The surface covered by the binder lay on an HNH endonuclease family protein from an unclassified Pseudomonas, in a sequence that may represent a single domain. It took in both ends of the target chain, a largely nonpolar loop and several neighbouring helical stretches. The binder was a helical miniprotein of 80 residues.

Target sequence: MEHIAPSTEPAARPHGYGTYDETFKGEYLNCLGNYLLLSKPHNCAVGNIPFSEKLATYKHTFQQREIATFVSAGGLWDRDAIQVRHDKIVAALMAEL

Starting binder sequence: MRRVMHEIARYIVRESERLHRELGRPLEDDDLYDIIEGALEYAQRRLGIRLGRREYNYAAELAQFIAIIMAKYLAAKRAQ

Computed backbone of the complex, before any changes:
């Protein structure tokens, strides 16, 4: 399972994710808004790379292509992007289930 | 869409538990893709409907998250 913002902060700067403070790590990295299914080869290819490079590979499924619509101002995959996607997912699940 | 999603959820719960037992390992993303595809086919056949493109993509998105929740639940249960 892909963490869009990786569990380990990438060394590259800028990496395109949010600030890896305790809140980001504790509340955002392991929520539905940050999860994405990838094929095994795709998962192996992306790992801990900057978000712009990751986003360029998100083109094979509808869910992958939709990621670009959630980016925050400045094109970041930060806590705001994660929260927007998370809230959309939860709202849809509550409405349909 | 509720009827579709209820059938999808029922299928995913049943099949993820079955596959988890058969494989004896945590479910991987490719396993989940197979279960999701099966769930969409099952729901459409059982309800006698054919989802349009927009409805299919929406149902598949929700099915993905149901499958993710199940995979994490089964992994946590196995660790105990």
């Amino acid at each position: 399972m892909e963490h869009i913002a990786p569990s380990t902060e990438p060394a590259a700067r800028p990496h395109g994710y949010g600030t890896y403070d305790e809140t980001f790590k504790g509340e955002y990295l392991n929520c539905l808004g940050n999860y994405l299914l990838l094929s095994k080869p795709h998962n192996c290819a992306v790992g801990n790379i900057p978000f712009s490079e990751k986003l360029a590979t998100y083109k094979h499924t509808f869910q992958q292509r939709e990621i670009a619509t959630f980016v925050s101002a400045g094109g970041l995959w930060d806590r705001d992007a994660i929260q927007v996607r998370h809230d959309k997912i939860v709202a849809a699940l509550m409405a349909e289930l | 869409m509720r009827r579709v999603m209820h059938e999808i959820a029922r299928y995913i719960v049943r099949e993820s538990e079955r596959l988890h037992r058969e494989l004896g390992r945590p479910l991987e993303d490719d396993d989940l893709y197979d279960i999701i595809e099966g769930a969409l086919e099952y729901a459409q056949r059982r309800l006698g409907i054919r989802l349009g493109r927009r409805e299919y993509n929406y149902a598949a998105e929700l099915a993905q998250f149901i499958a993710i929740i199940m995979a994490k639940y089964l992994a946590a249960k196995r660790a105990q």

At the outset, the binder's first helix lay against target residues A95 to L97, and its second met target M1 and the loop residues L37 and L38. Its third helix spanned the site, from target Y35 and Q63 to the helix bearing I89, A92 and L93. All structures and binding changes described here were predicted by computation, and none was observed experimentally. Each mutant was compared with the current lead, which was initially the starting design.

## Mutant I36M

The interface after I36M was predicted to be less stable. Binder I36, in the second helix, only grazed target L37, and methionine did the same. Elsewhere, binder K72 lost its contact with target M1. Exchanging a branched side chain for a longer, more flexible one may have unsettled the local packing, although the contacts at position 36 offered no explanation. The change was discarded.

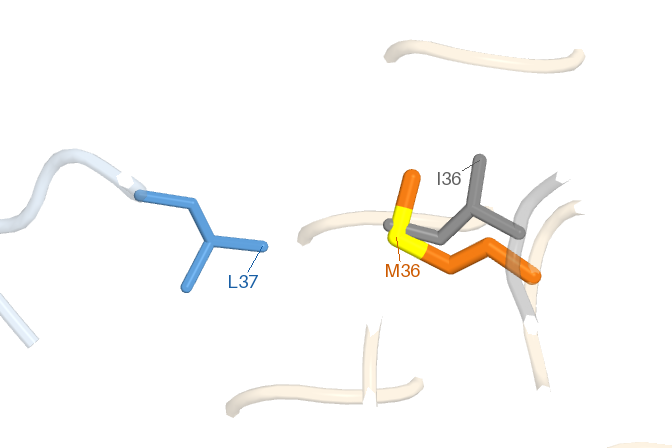
The I36M change beside target L37, with the old side chain in gray, the new one in orange and the target in blue. These views use one predicted model apiece and draw its polar contacts as dashes; only those that persist from model to model count as bonds in the text.

## Mutant K72I

The K72I mutation spared the predicted affinity for the target. Binder K72, in the third helix, rested against target M1 and Y35 and formed a hydrogen bond to Y35. Isoleucine, which has no polar side-chain group, retained only the packing against Y35. The lost interactions apparently contributed little, or were offset by the nonpolar contact with the ring. With nothing gained, lysine stayed.

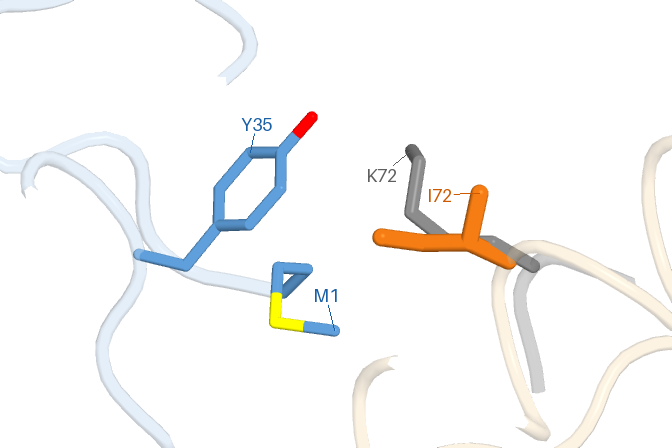
The K72I change with target M1 and Y35.

## Mutant E28T

By the model's reckoning, the E28T variant bound about as well as the current lead. Binder E28 sat in the loop before the second helix, in marginal contact with target K40, whereas threonine made no persistent contact with the target. Although glutamate and lysine carry opposite charges, this peripheral pairing seemed dispensable. The starting design remained the lead.

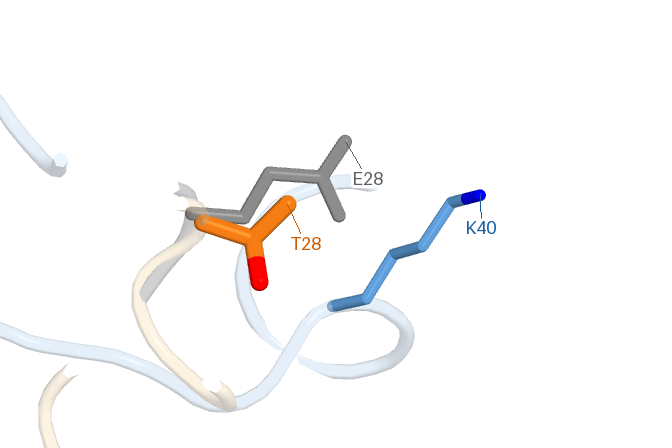
The E28T change near target K40.

## Mutant F65A

The modelled interaction with the target benefited from F65A. Binder F65, in the third helix, had pressed against target L32 and I89, while alanine only brushed L32, I89 and L93. With the ring removed, binder I68 gained contact with target L32, and binder H6 formed a hydrogen bond to the backbone of target E96.

A large hydrophobic residue might seem well suited to such nonpolar surroundings, but it must also fit the available space. The ring had plausibly kept the helix from settling against the target. The F65A mutant became the current lead.

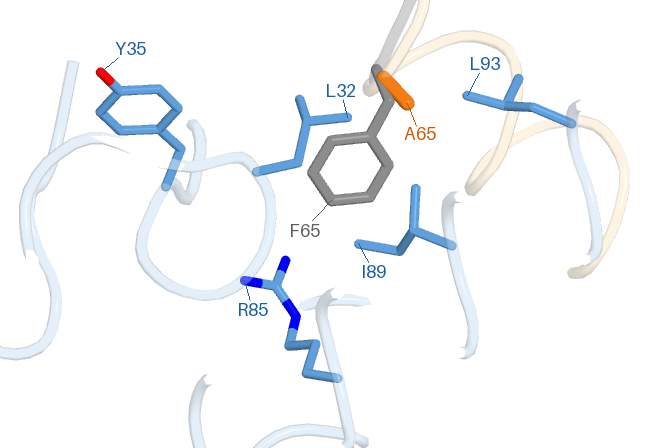
The F65A change with target L32, Y35, R85, I89 and L93.

## Mutant D29V

The interface after D29V was predicted to be far less stable. Binder D29, in the second helix, formed hydrogen bonds to the backbone of target M1 and L38 and lay against M1 and L37, bridging the target's N-terminus and its loop. Valine made only glancing contacts with M1, L37, L38 and S39. Its side chain cannot form hydrogen bonds, so it probably left polar backbone groups covered but without a partner. Aspartate was retained.

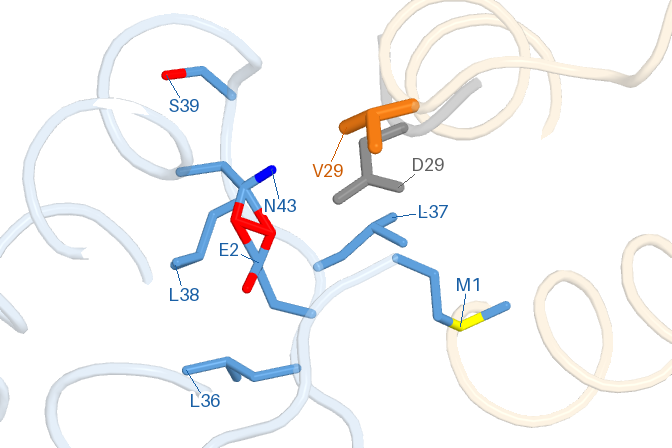
The D29V change among target M1, E2, L36, L37, L38 and S39.

## Mutant D29S

The D29S mutation left the computed affinity about where it was. Serine gave up the packing that aspartate had made with target M1 and L37, yet preserved the hydrogen bonds to the backbone of M1 and L38. Taken with the valine result, this suggested that the position needed a small polar group able to engage the backbone, and that negative charge was not essential. The current lead kept D29.

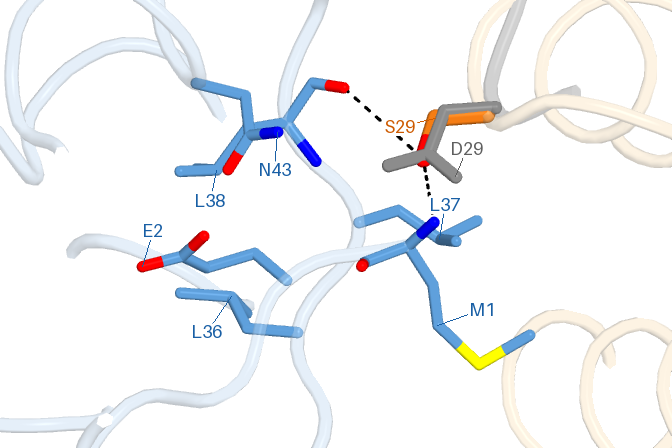
The D29S change among target M1, E2, L36, L37 and L38.

## Mutant R2K

In the model, the R2K variant was about as good a binder as the current lead. Binder R2, at the start of the first helix, donated a hydrogen bond to the backbone of target A95, which lysine did not reproduce. Lysine did preserve the packing against target E96 and the hydrogen bond from the binder's own backbone to that residue. The bond to A95 therefore appeared to matter little, and the change was not adopted.

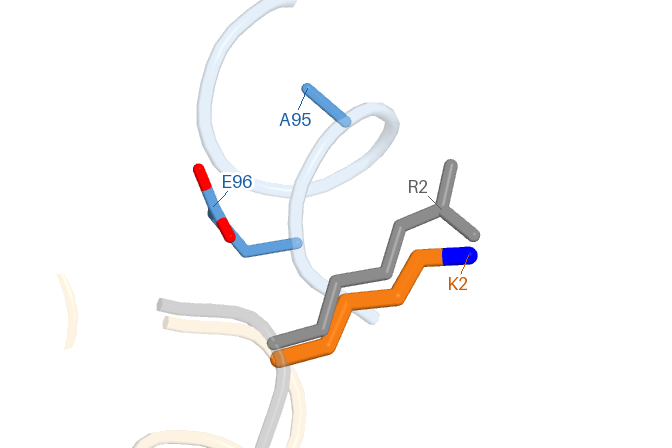
The R2K change with target A95 and E96.

## Mutant Y33F

The interaction between the target and the Y33F variant was predicted to improve. Binder Y33, in the second helix, lay across target L37 and L38 and formed a hydrogen bond to the L37 backbone. Phenylalanine lost that bond but stayed in contact with both leucines.

A hydroxyl group must shed water to enter an interface, and the bond it makes there does not always repay the cost. A wholly nonpolar side chain may thus have suited these leucines better. Y33F was carried forward alongside F65A.

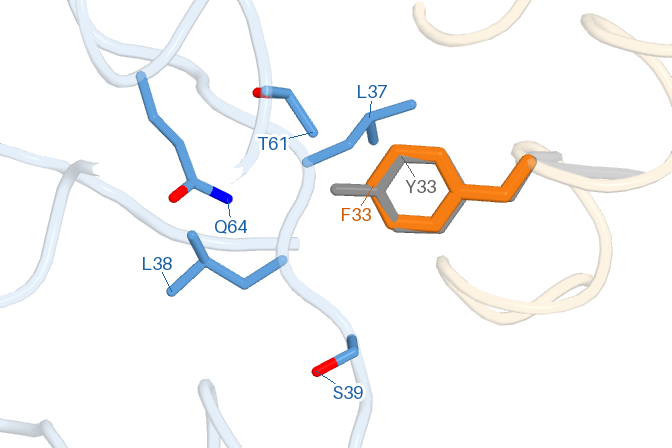
The Y33F change with target L37, L38, S39 and T61.

## Mutant E28R

The modelled interface after E28R was less stable. Arginine lost the slight contact that binder E28 had with target K40 and found no lasting partner on the target. Threonine had lost the same contact without penalty, so that loss was unlikely to be the cause. Repulsion between the new positive charge and K40 was a more plausible reason, though no direct contact demonstrated it. Glutamate was kept.

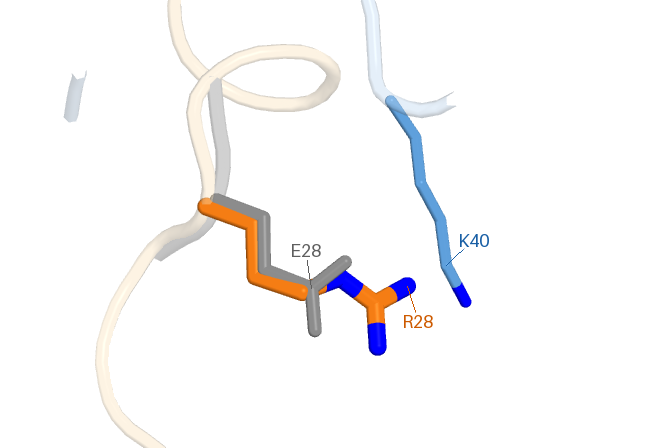
The E28R change near target K40.

## Mutant Y58F

The Y58F mutation compromised the predicted affinity. Binder Y58, in the third helix, lay against target A92 and E96 and formed a hydrogen bond to E96. Phenylalanine preserved the packing but lacked the bond, and a new hydrogen bond from binder H6 to the backbone of target L97 did not compensate.

The same substitution had been favourable at binder position 33, beside leucines. Here the hydroxyl had a glutamate as its partner, and this stronger acceptor probably made it worth keeping. Tyrosine remained in the current lead.

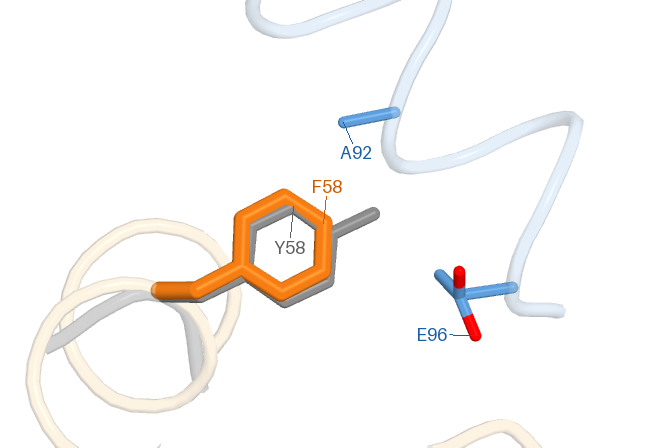
The Y58F change with target A92 and E96.

## Mutant Q64E

By the model's reckoning, the Q64E variant was a stronger binder than the current lead. Binder Q64, in the third helix, had simply rested against target L37 and Q63. Glutamate maintained that packing and added hydrogen bonds to the L37 backbone and to Q63.

The two side chains are nearly the same size, but the carboxylate is a better acceptor and is well suited to a backbone NH. The gain most likely came from improved polar pairing within an existing fit. Q64E joined F65A and Y33F in the current lead.

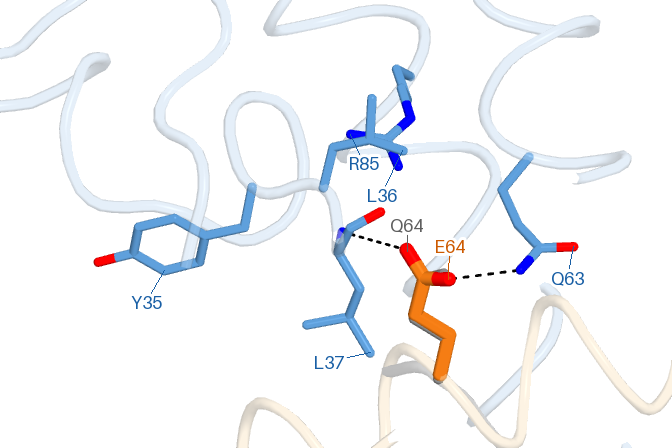
The Q64E change with target Y35, L36, L37, Q63 and R85.

## Mutant E64R

The computed interaction with the target suffered severely from E64R. Arginine still lay against target L37 and Q63 and still formed a hydrogen bond to Q63, but the bond that binder E64 had made to the L37 backbone was gone. Its longer side chain presents donors where glutamate presented acceptors, and its positive charge may also have been unfavourable near target R85. The change was rejected.

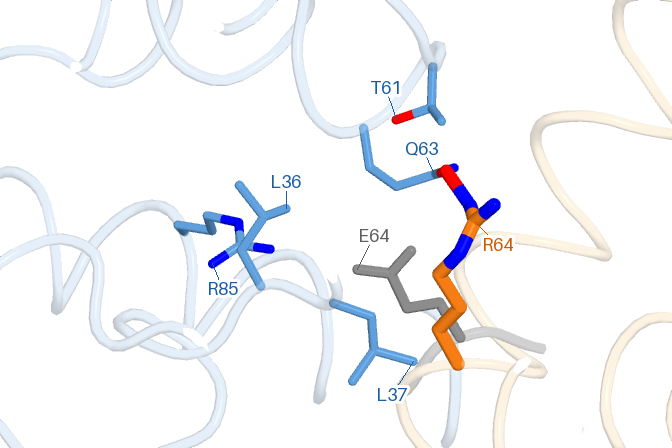
The E64R change with target L36, L37, T61, Q63 and R85.

## Mutant Y58M

The interface after Y58M was expected to be less stable. Methionine barely reached target E96, losing both the hydrogen bond of binder Y58 and its packing against target A92. Binder I66 also lost contact with target L97, and the hydrogen bond from binder H6 moved from the backbone of target E96 to that of L97. A flexible nonpolar chain seemed unable to replace either the ring or its hydroxyl, and Y58 was retained.

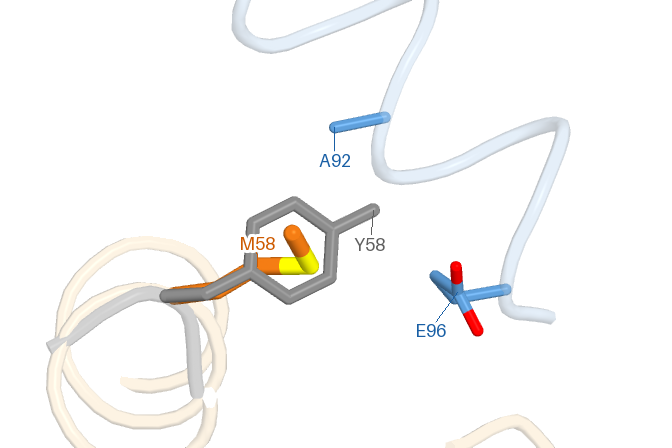
The Y58M change with target A92 and E96.

## Mutant E64W

The E64W mutation sharply reduced the predicted affinity. Tryptophan lay against target Y35, Q63, R85 and I89, but no longer touched L37 and made none of the hydrogen bonds of binder E64. Binder E61 also lost contact with target Q63, and binder H6 lost its bond to the E96 backbone.

The bulky ring probably disturbed the seating of the binder while leaving the loop backbone unpaired. Its broader nonpolar contact did not make up the difference, and glutamate stayed.

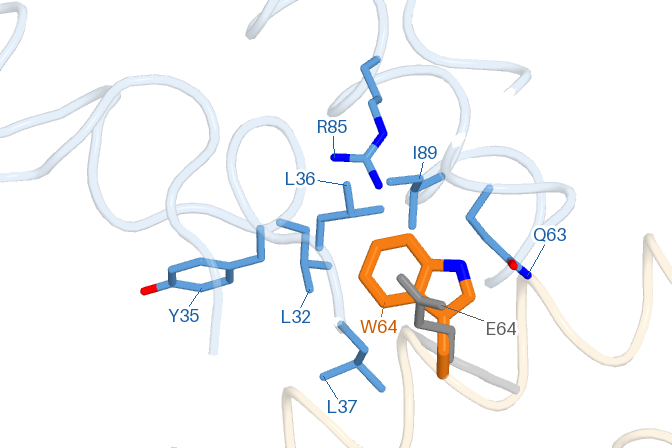
The E64W change with target Y35, L37, Q63, R85 and I89.

## Mutant F33L

According to the model, the F33L variant roughly matched the current lead in binding. Binder F33 had touched both target L37 and L38, whereas leucine reached only L37. Nonpolar contact with L37 thus appeared sufficient, with no specific need for an aromatic ring. Phenylalanine was kept, since leucine offered no clear advantage.

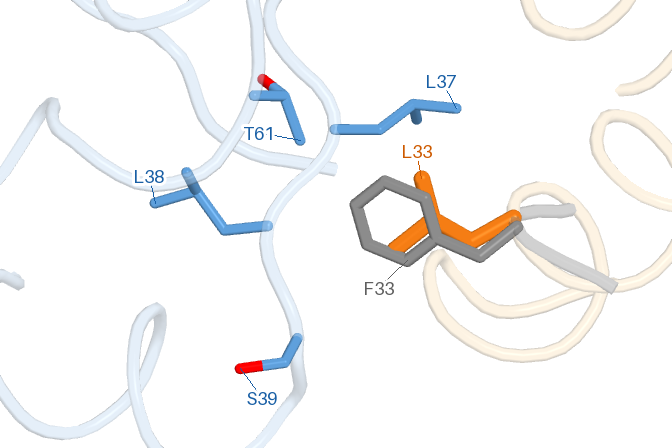
The F33L change with target L37, L38, S39 and T61.

## Mutant A65H

The interaction between the target and the A65H variant was predicted to suffer. Histidine lay against target I89 in place of the light contacts that binder A65 had made with L32, I89 and L93, and binder H6 gained a hydrogen bond to the backbone of target L97. Like phenylalanine, histidine fared worse here than alanine, consistent with limited room for a ring. Its polar nitrogens may have added a further cost among these nonpolar residues. Alanine was retained.

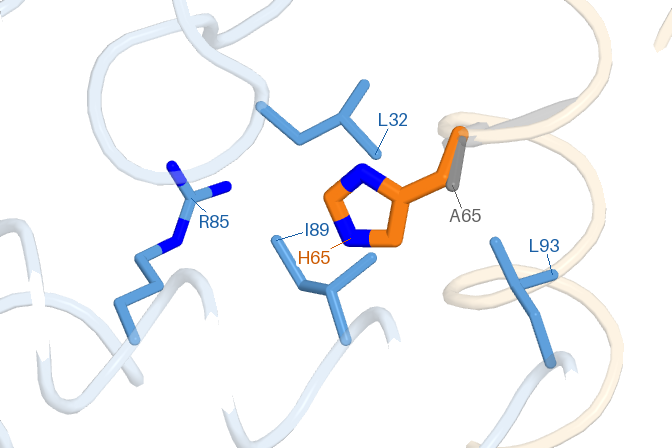
The A65H change with target L32, R85, I89 and L93.

## Mutant Y58N

The modelled interface after Y58N was less stable. Asparagine made no sustained contact with the target, giving up the interactions of binder Y58 with target A92 and E96. Elsewhere, the hydrogen bond from binder H6 shifted from the E96 backbone to that of L97, binder D30 gained one to the backbone of target K40, and binder K72 lost contact with target M1.

Asparagine can donate hydrogen bonds but was presumably too short to reach E96. Among the residues tested here, only tyrosine combined that reach with a donor group, and it remained in place.

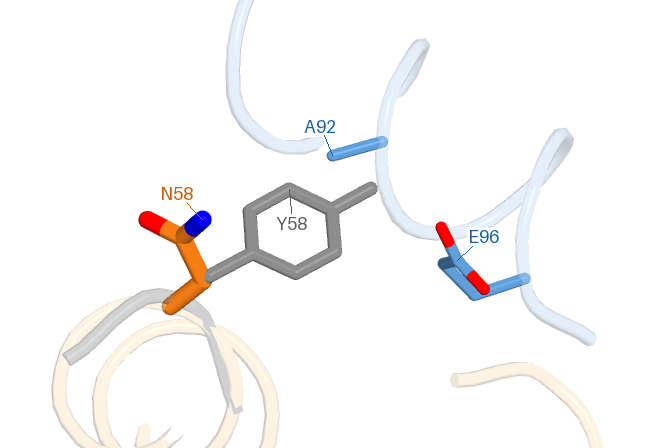
The Y58N change with target A92 and E96.

## The resulting design and the target's preferences

The best design carried Y33F, Q64E and F65A. It was predicted to bind far better than the starting design, and its interface was modelled with confidence.

Final binder sequence: MRRVMHEIARYIVRESERLHRELGRPLEDDDLFDIIEGALEYAQRRLGIRLGRREYNYAAELAEAIAIIMAKYLAAKRAQ

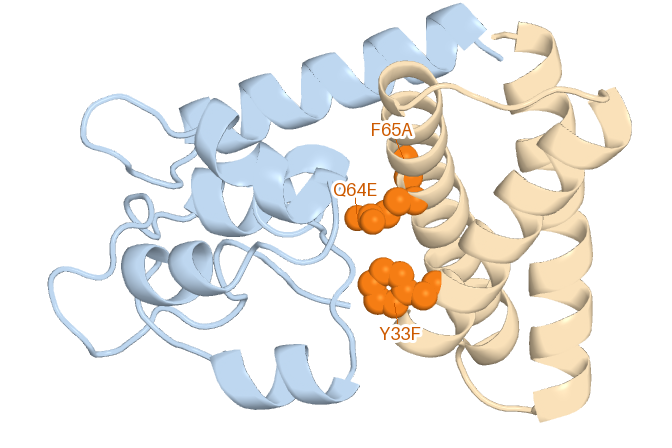
The final complex, with the target in pale blue, the binder in pale orange and the side chains that differ from the start as orange spheres.

The predictions favoured a binder that satisfied the backbone of the target's loop while covering its leucines. This called for aspartate or serine at binder position 29, bonding to target M1 and L38, and glutamate at 64, bonding to target L37 and Q63. Position 33 was best served by a nonpolar residue, either phenylalanine or leucine. Against the target's C-terminal helix, the model preferred tyrosine at 58 to pair with E96, and the small alanine at 65. Binder L32, L62, I66, I68 and I69 supplied further nonpolar contact, but were not varied.

The largest predicted losses came from valine at binder position 29 and from arginine or tryptophan at 64. The predictions also argued against rings at 65, replacement of Y58, methionine at 36 and arginine at 28, while lysine at 2, threonine at 28 and isoleucine at 72 were tolerated. Overall, they favoured well-placed polar groups and a close nonpolar fit over added bulk.